# Side-chain swaps in a minibinder for a MIP18 family-like protein

The target is a MIP18 family-like domain-containing protein from the Patescibacteria group, and the sequence used here may be just one domain of it.

Target sequence: MAKINIKQIKEKLTEVLDPELNISIVDLGLIYETKQLKNYKISILMTLTSMGCPLISTIEQEIKNKLGELGIPENKIEVKLTFDPPWTMDMMSKRAKAMLGI

The binder is a helical miniprotein of 94 residues.

Starting binder: SKRRRMRAILRQAERWSESAARNAVSERIAYKALELIYLDARQKVLAIDPTSGLARRIIARARRARDRARPIAPRTWRERYRAAGGKPPPPLLQ

The predicted pose of the binder on its target:
């Protein structure tokens, strides 16, 4: 079984788009942490721009789909949601800000 | 002072809002940017003063921007023509 390194996972996450903005969730600053755990599990800690966003399950499924392209089964992927620290606009990349016109 | 810091947050939100109005690729994206700008500002204001009435005004602006960013029900060319004061042409195909 070939090891999938954390760099490949982080690169793949850049392809996951926020469904309302069509901007990478990485560029939006929504990914707080990406870790490999025991038993080849992947743990992703992320946030949303507001606590009322109904799209977390859509984003979670897209994460699983994209990591599936690397051969990672869905049952090895854990996506956790947090609002601590709260998201701020300073977490966005310059690219994401430019895409919003800021 | 708390008031000075909150004013600075609002001035930054205004600068970002003006930039988005000039530079966003579409009206929808501009309103999405405004929503994010105001959510950011609300959060920063509450971190300074959790009881601030300013935060209620900011969230109202964020909600209005969100609502304006939602897709309006698709307008057909017929509906656009009527809105411009014209008579809709007949359907081309069924």
């Amino acid at each position: 079984m070939a090891k999938i390194n954390i760099k490949q996972i982080k690169e793949k996450l850049t392809e996951v788009l926020d469904p309302e903005l069509n901007i990478s969730i990485v560029d939006l600053g929504l990914i707080y942490e990406t870790k490999q755990l025991k038993n080849y599990k992947i743990s992703i800690l992320m946030t949303l721009t507001s606590m009322g966003c109904p799209l977390i399950s859509t984003i979670e499924q897209e994460i699983k789909n994209k990591l599936g392209e690397l051969g990672i089964p869905e049952n090895k992927i854990e996506v956790k949601l947090t609002f601590d620290p709260p998201w701020t606009m300073d977490m966005m990349s310059k690219r994401a800000k430019a895409m919003l016109g800021i | 002072s708390k008031r000075r810091r909150m004013r600075a947050i609002l001035r930054q939100a205004e600068r970002w809002s003006e930039s988005a109005a000039r530079n966003a690729v579409s009206e929808r994206i501009a309103y999405k940017a405004l929503e994010l700008i105001y959510l950011d500002a609300r959060q920063k204001v509450l971190a300074i003063d959790p009881t601030s009435g300013l935060a209620r005004r900011i969230i109202a602006r964020a909600r209005r921007a969100r609502d304006r960013a939602r897709p309006i029900a698709p307008r057909t060319w017929r509906e656009r023509y009527r809105a411009a004061g014209g008579k809709p042409p007949p359907p081309l195909l069924q």

The site on the target spans loop residues Pro19 to Leu21 and Thr49 to Met51, plus two stretches that mix loop and helix, Pro86 to Asp90 and Ala98 to Ile102. All structures and binding outcomes here come from computer prediction, not from measurement.

Each round makes one or more swaps in the binder and is compared with the running best, initially the starting design.

## Round 1: Ala55→Ser

Q: What's the verdict on Ala55→Ser?

A: Neutral. Predicted binding is about the same, so the starting design stays. Position 55, in the binder's third helix, has no lasting contact with the target as either residue, so the added hydroxyl finds no partner there.

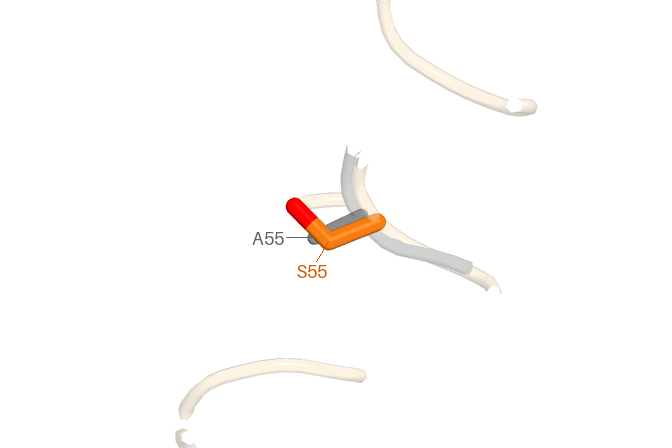
Ala55→Ser, with no target residue near enough to draw; close-ups show old side chains in gray, new ones in orange and target residues in blue. Dashes in these pictures mark polar contacts in a single prediction; the discussion ignores those that don't recur across predictions.

## Round 2: Gln43→Val

Q: Hypothetically, would Gln43→Val make this binder worse at binding the target or better?

A: Better, the prediction says, and this becomes the running best. In the second helix, Gln43 rests against the target's Pro86 and hydrogen-bonds to its Trp87 backbone. Valine gives up that bond but touches both Pro86 and Thr88, and this compact packing may be what pays. The gain comes even though the binder's Asp40 now lies near the target's similarly charged Asp90.

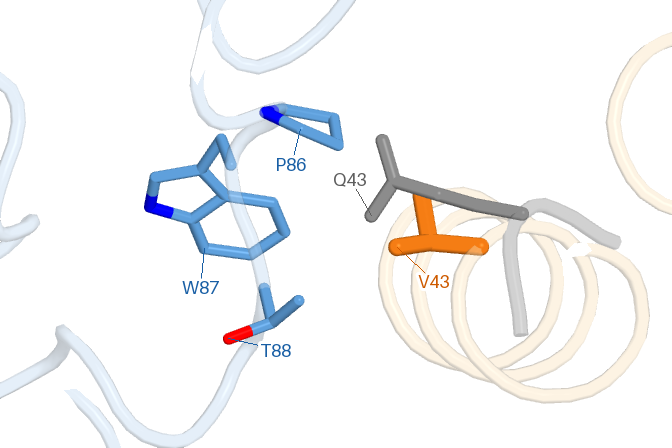
Gln43→Val beside the target's Pro86, Trp87 and Thr88.

## Round 3: Ala20→Asn, Leu36→Glu, Arg42→Trp

Q: Suppose someone swapped in Ala20→Asn, Leu36→Glu and Arg42→Trp. Would that be an upgrade for binding?

A: No, a large predicted downgrade, with no reliable placement on the target. In the running best, Ala20 makes a backbone hydrogen bond with the target's Gly101, Leu36 nestles against its Thr49 and Trp87, and Arg42 has no regular partner. Putting a charge in leucine's nonpolar spot is a plausible cause, but the swaps can't be separated.

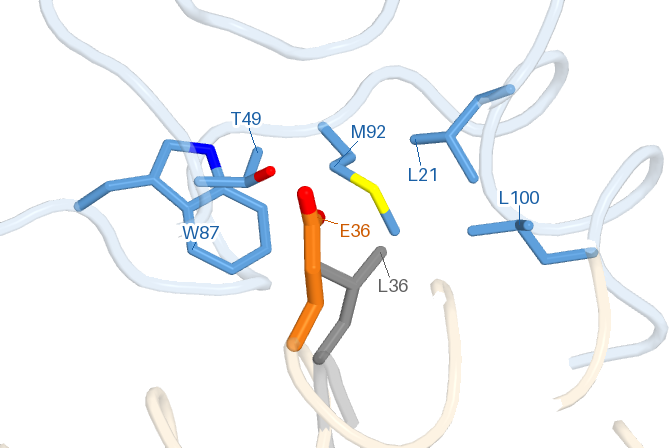
Leu36→Glu, overlaid on the earlier pose, near the target's Leu21, Thr49, Trp87 and Leu100.

## Round 4: Leu39→Gly

Q: What's the verdict on Leu39→Gly?

A: Strongly unfavourable in the model, which no longer settles on a bound arrangement. Leu39 only grazes the target's Thr49 and Ser50, seemingly too little to explain the loss. Glycine's flexibility may unsettle the second helix, which carries much of the interface.

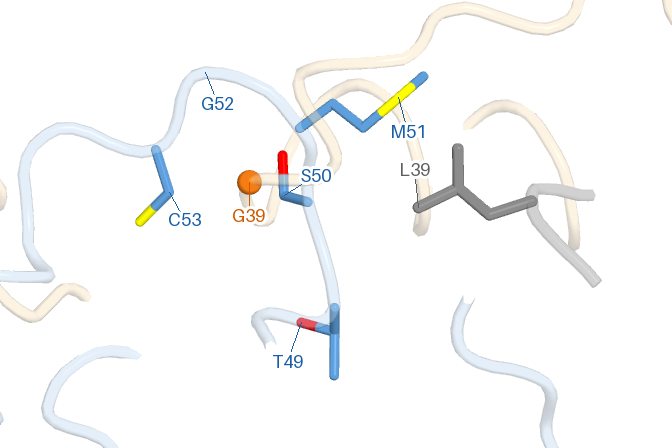
Leu39→Gly, overlaid on the earlier pose, near the target's Thr49, Ser50 and Met51.

## Round 5: Ile29→Thr

Q: Hypothetically, would Ile29→Thr make binding worse or better?

A: Neither, as computed, and the swap isn't kept. Early in the second helix, both residues lean on the target's Leu100. Threonine is branched like isoleucine and retains a methyl group, which apparently suffices.

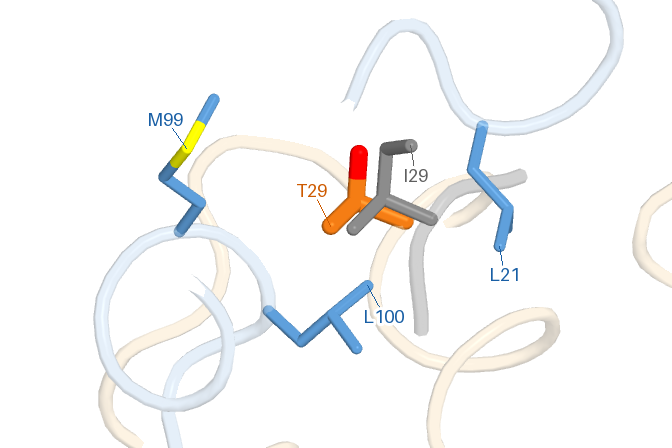
Ile29→Thr beside the target's Leu21, Met99 and Leu100.

## Round 6: Glu35→Pro, Asp40→Tyr, Leu93→Trp

Q: Suppose someone swapped in Glu35→Pro, Asp40→Tyr and Leu93→Trp. Would that be an upgrade?

A: No, predicted binding drops steeply and the pose becomes uncertain. Glu35 and the tail residue Leu93 have no settled target contacts, whereas Asp40 lies against the target's Met89 and hydrogen-bonds to its backbone. Tyrosine may be too bulky there, or proline may kink the helix.

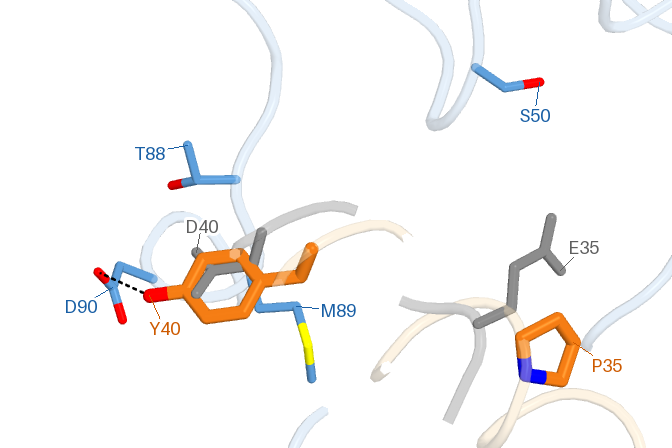
Asp40→Tyr and Glu35→Pro with the target's Ser50, Thr88, Met89 and Asp90.

## Round 7: Glu35→Asp, Ile37→Met, Asp40→Met

Q: What's the verdict on Glu35→Asp, Ile37→Met and Asp40→Met?

A: Unfavourable, with much weaker predicted binding and no trustworthy pose. Ile37 normally fits against the target's Met89 and Ile102. Methionine at 40 removes the charge near the target's Asp90, but also the carboxylate that bonds to the Met89 backbone. That trade may be costly, though any of the swaps could contribute.

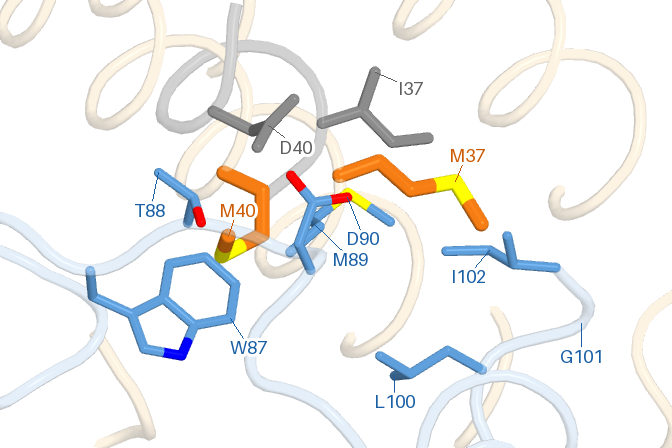
Asp40→Met and Ile37→Met, overlaid on the earlier pose, near the target's Met89, Asp90 and Ile102.

## Round 8: Glu35→Tyr

Q: Hypothetically, would Glu35→Tyr make binding worse or better?

A: Worse, according to the model. Glu35 has no steady partner on the target, and tyrosine merely brushes its Ser50. Meanwhile the binder's Arg28 loses its hydrogen bond to the target's Glu20 backbone, so the ring may shift the fit while adding little.

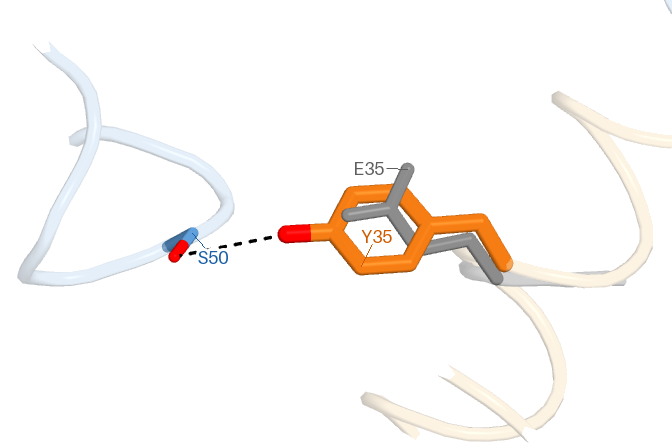
Glu35→Tyr near the target's Ser50.

## Round 9: Asp40→Asn, Arg42→Ala, Lys44→Pro

Q: Suppose someone swapped in Asp40→Asn, Arg42→Ala and Lys44→Pro. Would that be an upgrade?

A: No, a large computed downgrade. Asn40 still touches the target's Met89 but loses the backbone hydrogen bond, Pro44 loses lysine's salt bridge to its Asp90, and position 42 remains unengaged. The binder's Val43 leaves Pro86 and Thr88, and its Ile37 leaves Ile102, perhaps because proline distorts the helix. New contacts from the binder's Ala24 and Val25 to the target's Leu100 and Met99 don't compensate.

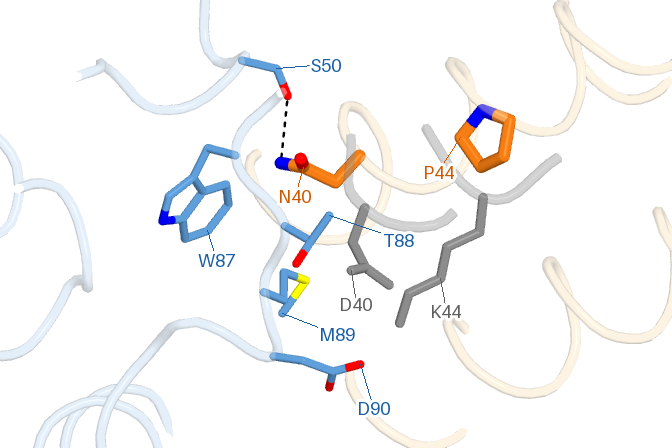
Asp40→Asn and Lys44→Pro near the target's Trp87, Thr88, Met89 and Asp90.

## Round 10: Ala20→Ser, Ile29→Lys, Ile37→Leu

Q: What's the verdict on Ala20→Ser, Ile29→Lys and Ile37→Leu?

A: Very unfavourable for predicted binding. Ser20 keeps the backbone bond to the target's Gly101 and adds a hydrogen bond to its Leu100 backbone. Lys29 trades the target's Leu100 for Leu21, while Leu37 retains Met89 and Ile102. Further along, the binder's Lys44 loses its salt bridge to Asp90, which also moves out of range of the binder's Asp40. The lost bridge may matter, but these contacts don't fully explain so large a fall.

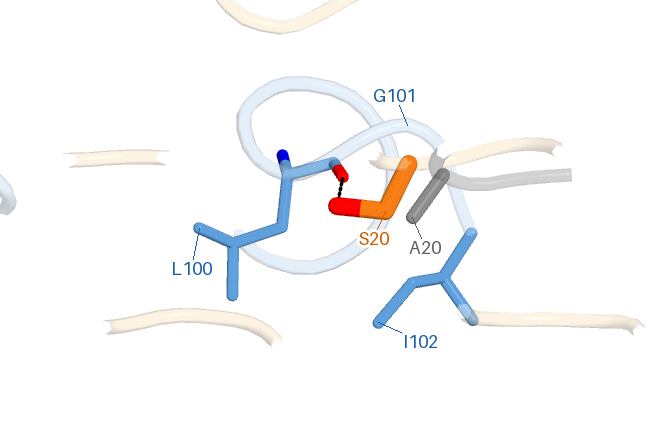
Ala20→Ser beside the target's Leu100, Gly101 and Ile102.

## Round 11: Leu93→Tyr

Q: Hypothetically, would Leu93→Tyr make binding worse or better?

A: Neither. Modelled binding hardly moves, and the running best stands. This tail position holds no contact with the target before or after, so the aromatic ring adds nothing to the interface.

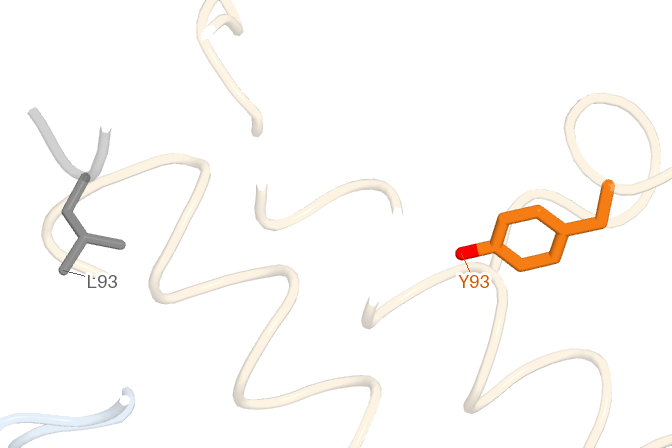
Leu93→Tyr, with the old binder overlaid on the new pose and no target residue near enough to draw.

## Round 12: Asn23→Asp, Arg28→Tyr, Leu36→Ala

Q: Suppose someone swapped in Asn23→Asp, Arg28→Tyr and Leu36→Ala. Would that be an upgrade?

A: No, a severe predicted downgrade, without a dependable pose. All three positions meet the target: Asn23 at Gly101, Arg28 at the Glu20 backbone, and Leu36 at Thr49 and Trp87. Alanine could leave a hollow where leucine sat. Together with round 3, this suggests Leu36 matters, although it is never changed alone.

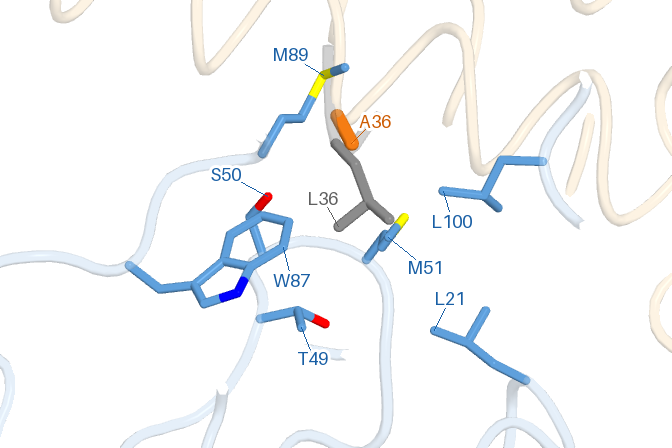
Leu36→Ala among the target's Leu21, Thr49, Met51, Trp87 and Met89.

## Round 13: Ala33→Tyr

Q: What's the verdict on Ala33→Tyr?

A: Sharply unfavourable, with the model unable to place the binder convincingly. Ala33 faces the target's Leu100 and Ile102 and touches them only lightly. There is probably room for a methyl group but not a ring, so a light contact needn't mean spare space.

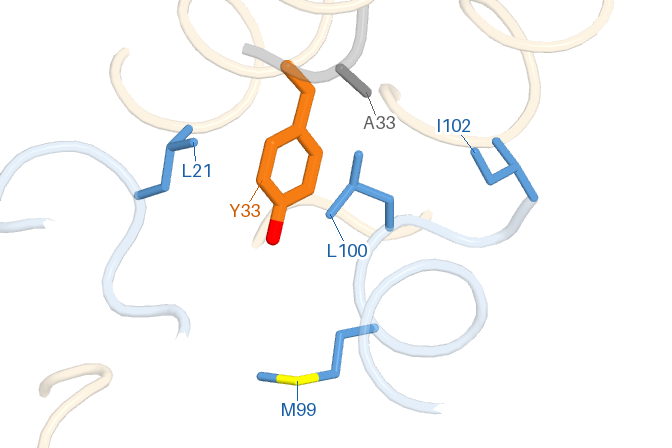
Ala33→Tyr near the target's Leu21, Met99, Leu100 and Ile102.

## Round 14: Glu18→Ser, Ile29→Met, Arg63→Glu

Q: Hypothetically, would Glu18→Ser, Ile29→Met and Arg63→Glu make binding worse or better?

A: Neither, by prediction, so none is kept. Positions 18 and 63, in the first and third helices, stay out of the interface. Met29 reaches the target's Leu21 instead of Leu100, exchanging one nonpolar partner for another. Lys29 made the same move in round 10, so that move alone is unlikely to explain the earlier loss.

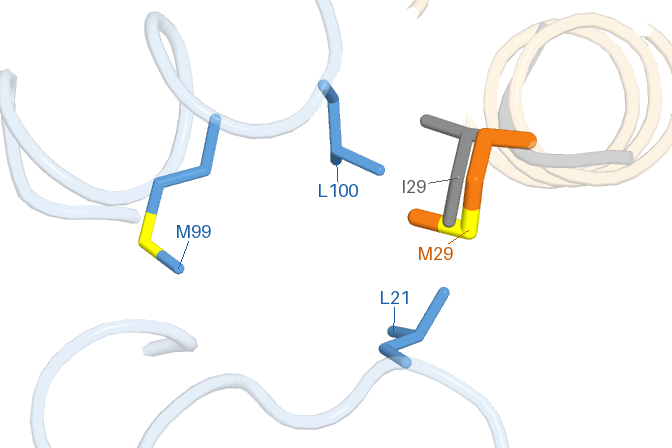
Ile29→Met beside the target's Leu21, Met99 and Leu100.

## Round 15: Ile37→Leu, Arg42→Glu, Lys44→Phe

Q: Suppose someone swapped in Ile37→Leu, Arg42→Glu and Lys44→Phe. Would that be an upgrade?

A: No, expected binding is far weaker and no clear pose emerges. Phenylalanine can't replace Lys44's salt bridge to the target's Asp90, and leucine reshapes the side chain facing its Met89 and Ile102. Arg42 has no direct partner to lose. Round 10 also combined Leu37 with the loss of that bridge, so either remains suspect.

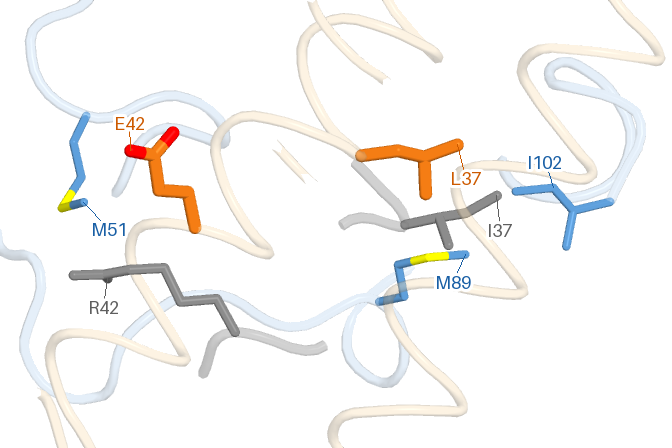
Ile37→Leu and Arg42→Glu, overlaid on the earlier pose, with the target's Met51, Met89 and Ile102.

## Round 16: Gln12→Arg, Ile29→Thr, Val43→Gln

Q: What's the verdict on Gln12→Arg, Ile29→Thr and Val43→Gln?

A: Favourable. Predicted binding improves, and this becomes the running best. In the first helix, Gln12 has no target partner, but arginine forms a salt bridge with the target's Asp90. Thr29 stays against its Leu100, and Gln43 exchanges valine's Pro86 and Thr88 contacts for the hydrogen bond to the Trp87 backbone.

Elsewhere, the binder's Ala24 meets the target's Leu100, and its Val25 touches Met99 and bonds to it backbone to backbone. The binder's Leu36 and Ile37 lose touch with Thr49 and Ile102, respectively. Since Thr29 alone was neutral and glutamine earlier trailed valine, Arg12 is the likeliest source of the gain, but it is never tested alone.

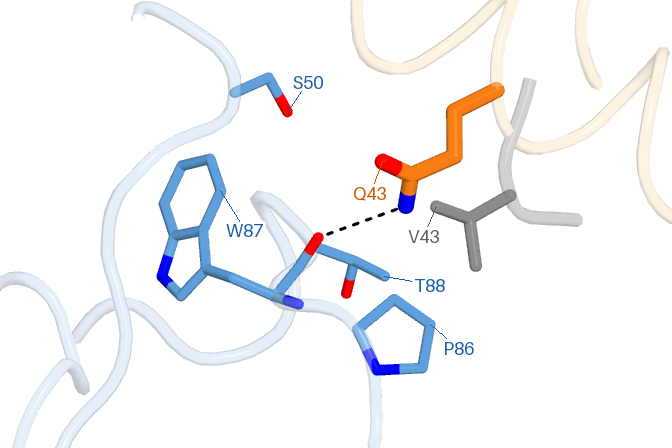
Val43→Gln near the target's Ser50, Pro86, Trp87 and Thr88.

## The overall best

The round 16 design is the best overall, with a confidently modelled interface and far better predicted binding than the start. With position 43 back to glutamine, it differs from the start only by Gln12→Arg and Ile29→Thr.

Final binder: SKRRRMRAILRRAERWSESAARNAVSERTAYKALELIYLDARQKVLAIDPTSGLARRIIARARRARDRARPIAPRTWRERYRAAGGKPPPPLLQ

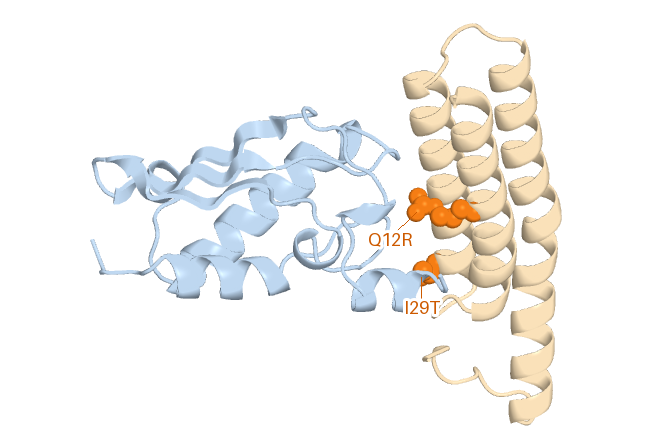
The final complex, with the target in pale blue, the binder in pale orange and side chains that differ from the start as orange spheres.

## What this target wants from a binder

The predictions favour nonpolar cover for the target's hydrophobic patch. The binder's Leu36 sits among Leu21, Met51, Trp87 and Met89, its Leu39 meets Ser50 and Met51, and its Trp16 and Ile37 share Met89, with Trp16 also reaching Ile102. Binder position 33, facing Leu100, appears to need a small side chain, while 29 accepts isoleucine, threonine or methionine.

They also favour positive side chains at the target's acidic residues: Arg12 and Lys44 for Asp90, and Lys32 for Glu20. Hydrogen bonds to the target's backbone complete the fit, from Ser19 and Ala20 to Gly101, Val25 to Met99, Asp40 to Met89 and Gln43 to Trp87. Valine also suits position 43.

The predictions argue against tyrosine at binder positions 33 and 35, and glycine at 39. Proline in the second helix and replacements for Leu36, Ile37, Asp40 or Lys44 also look risky, though that evidence comes only from combined swaps.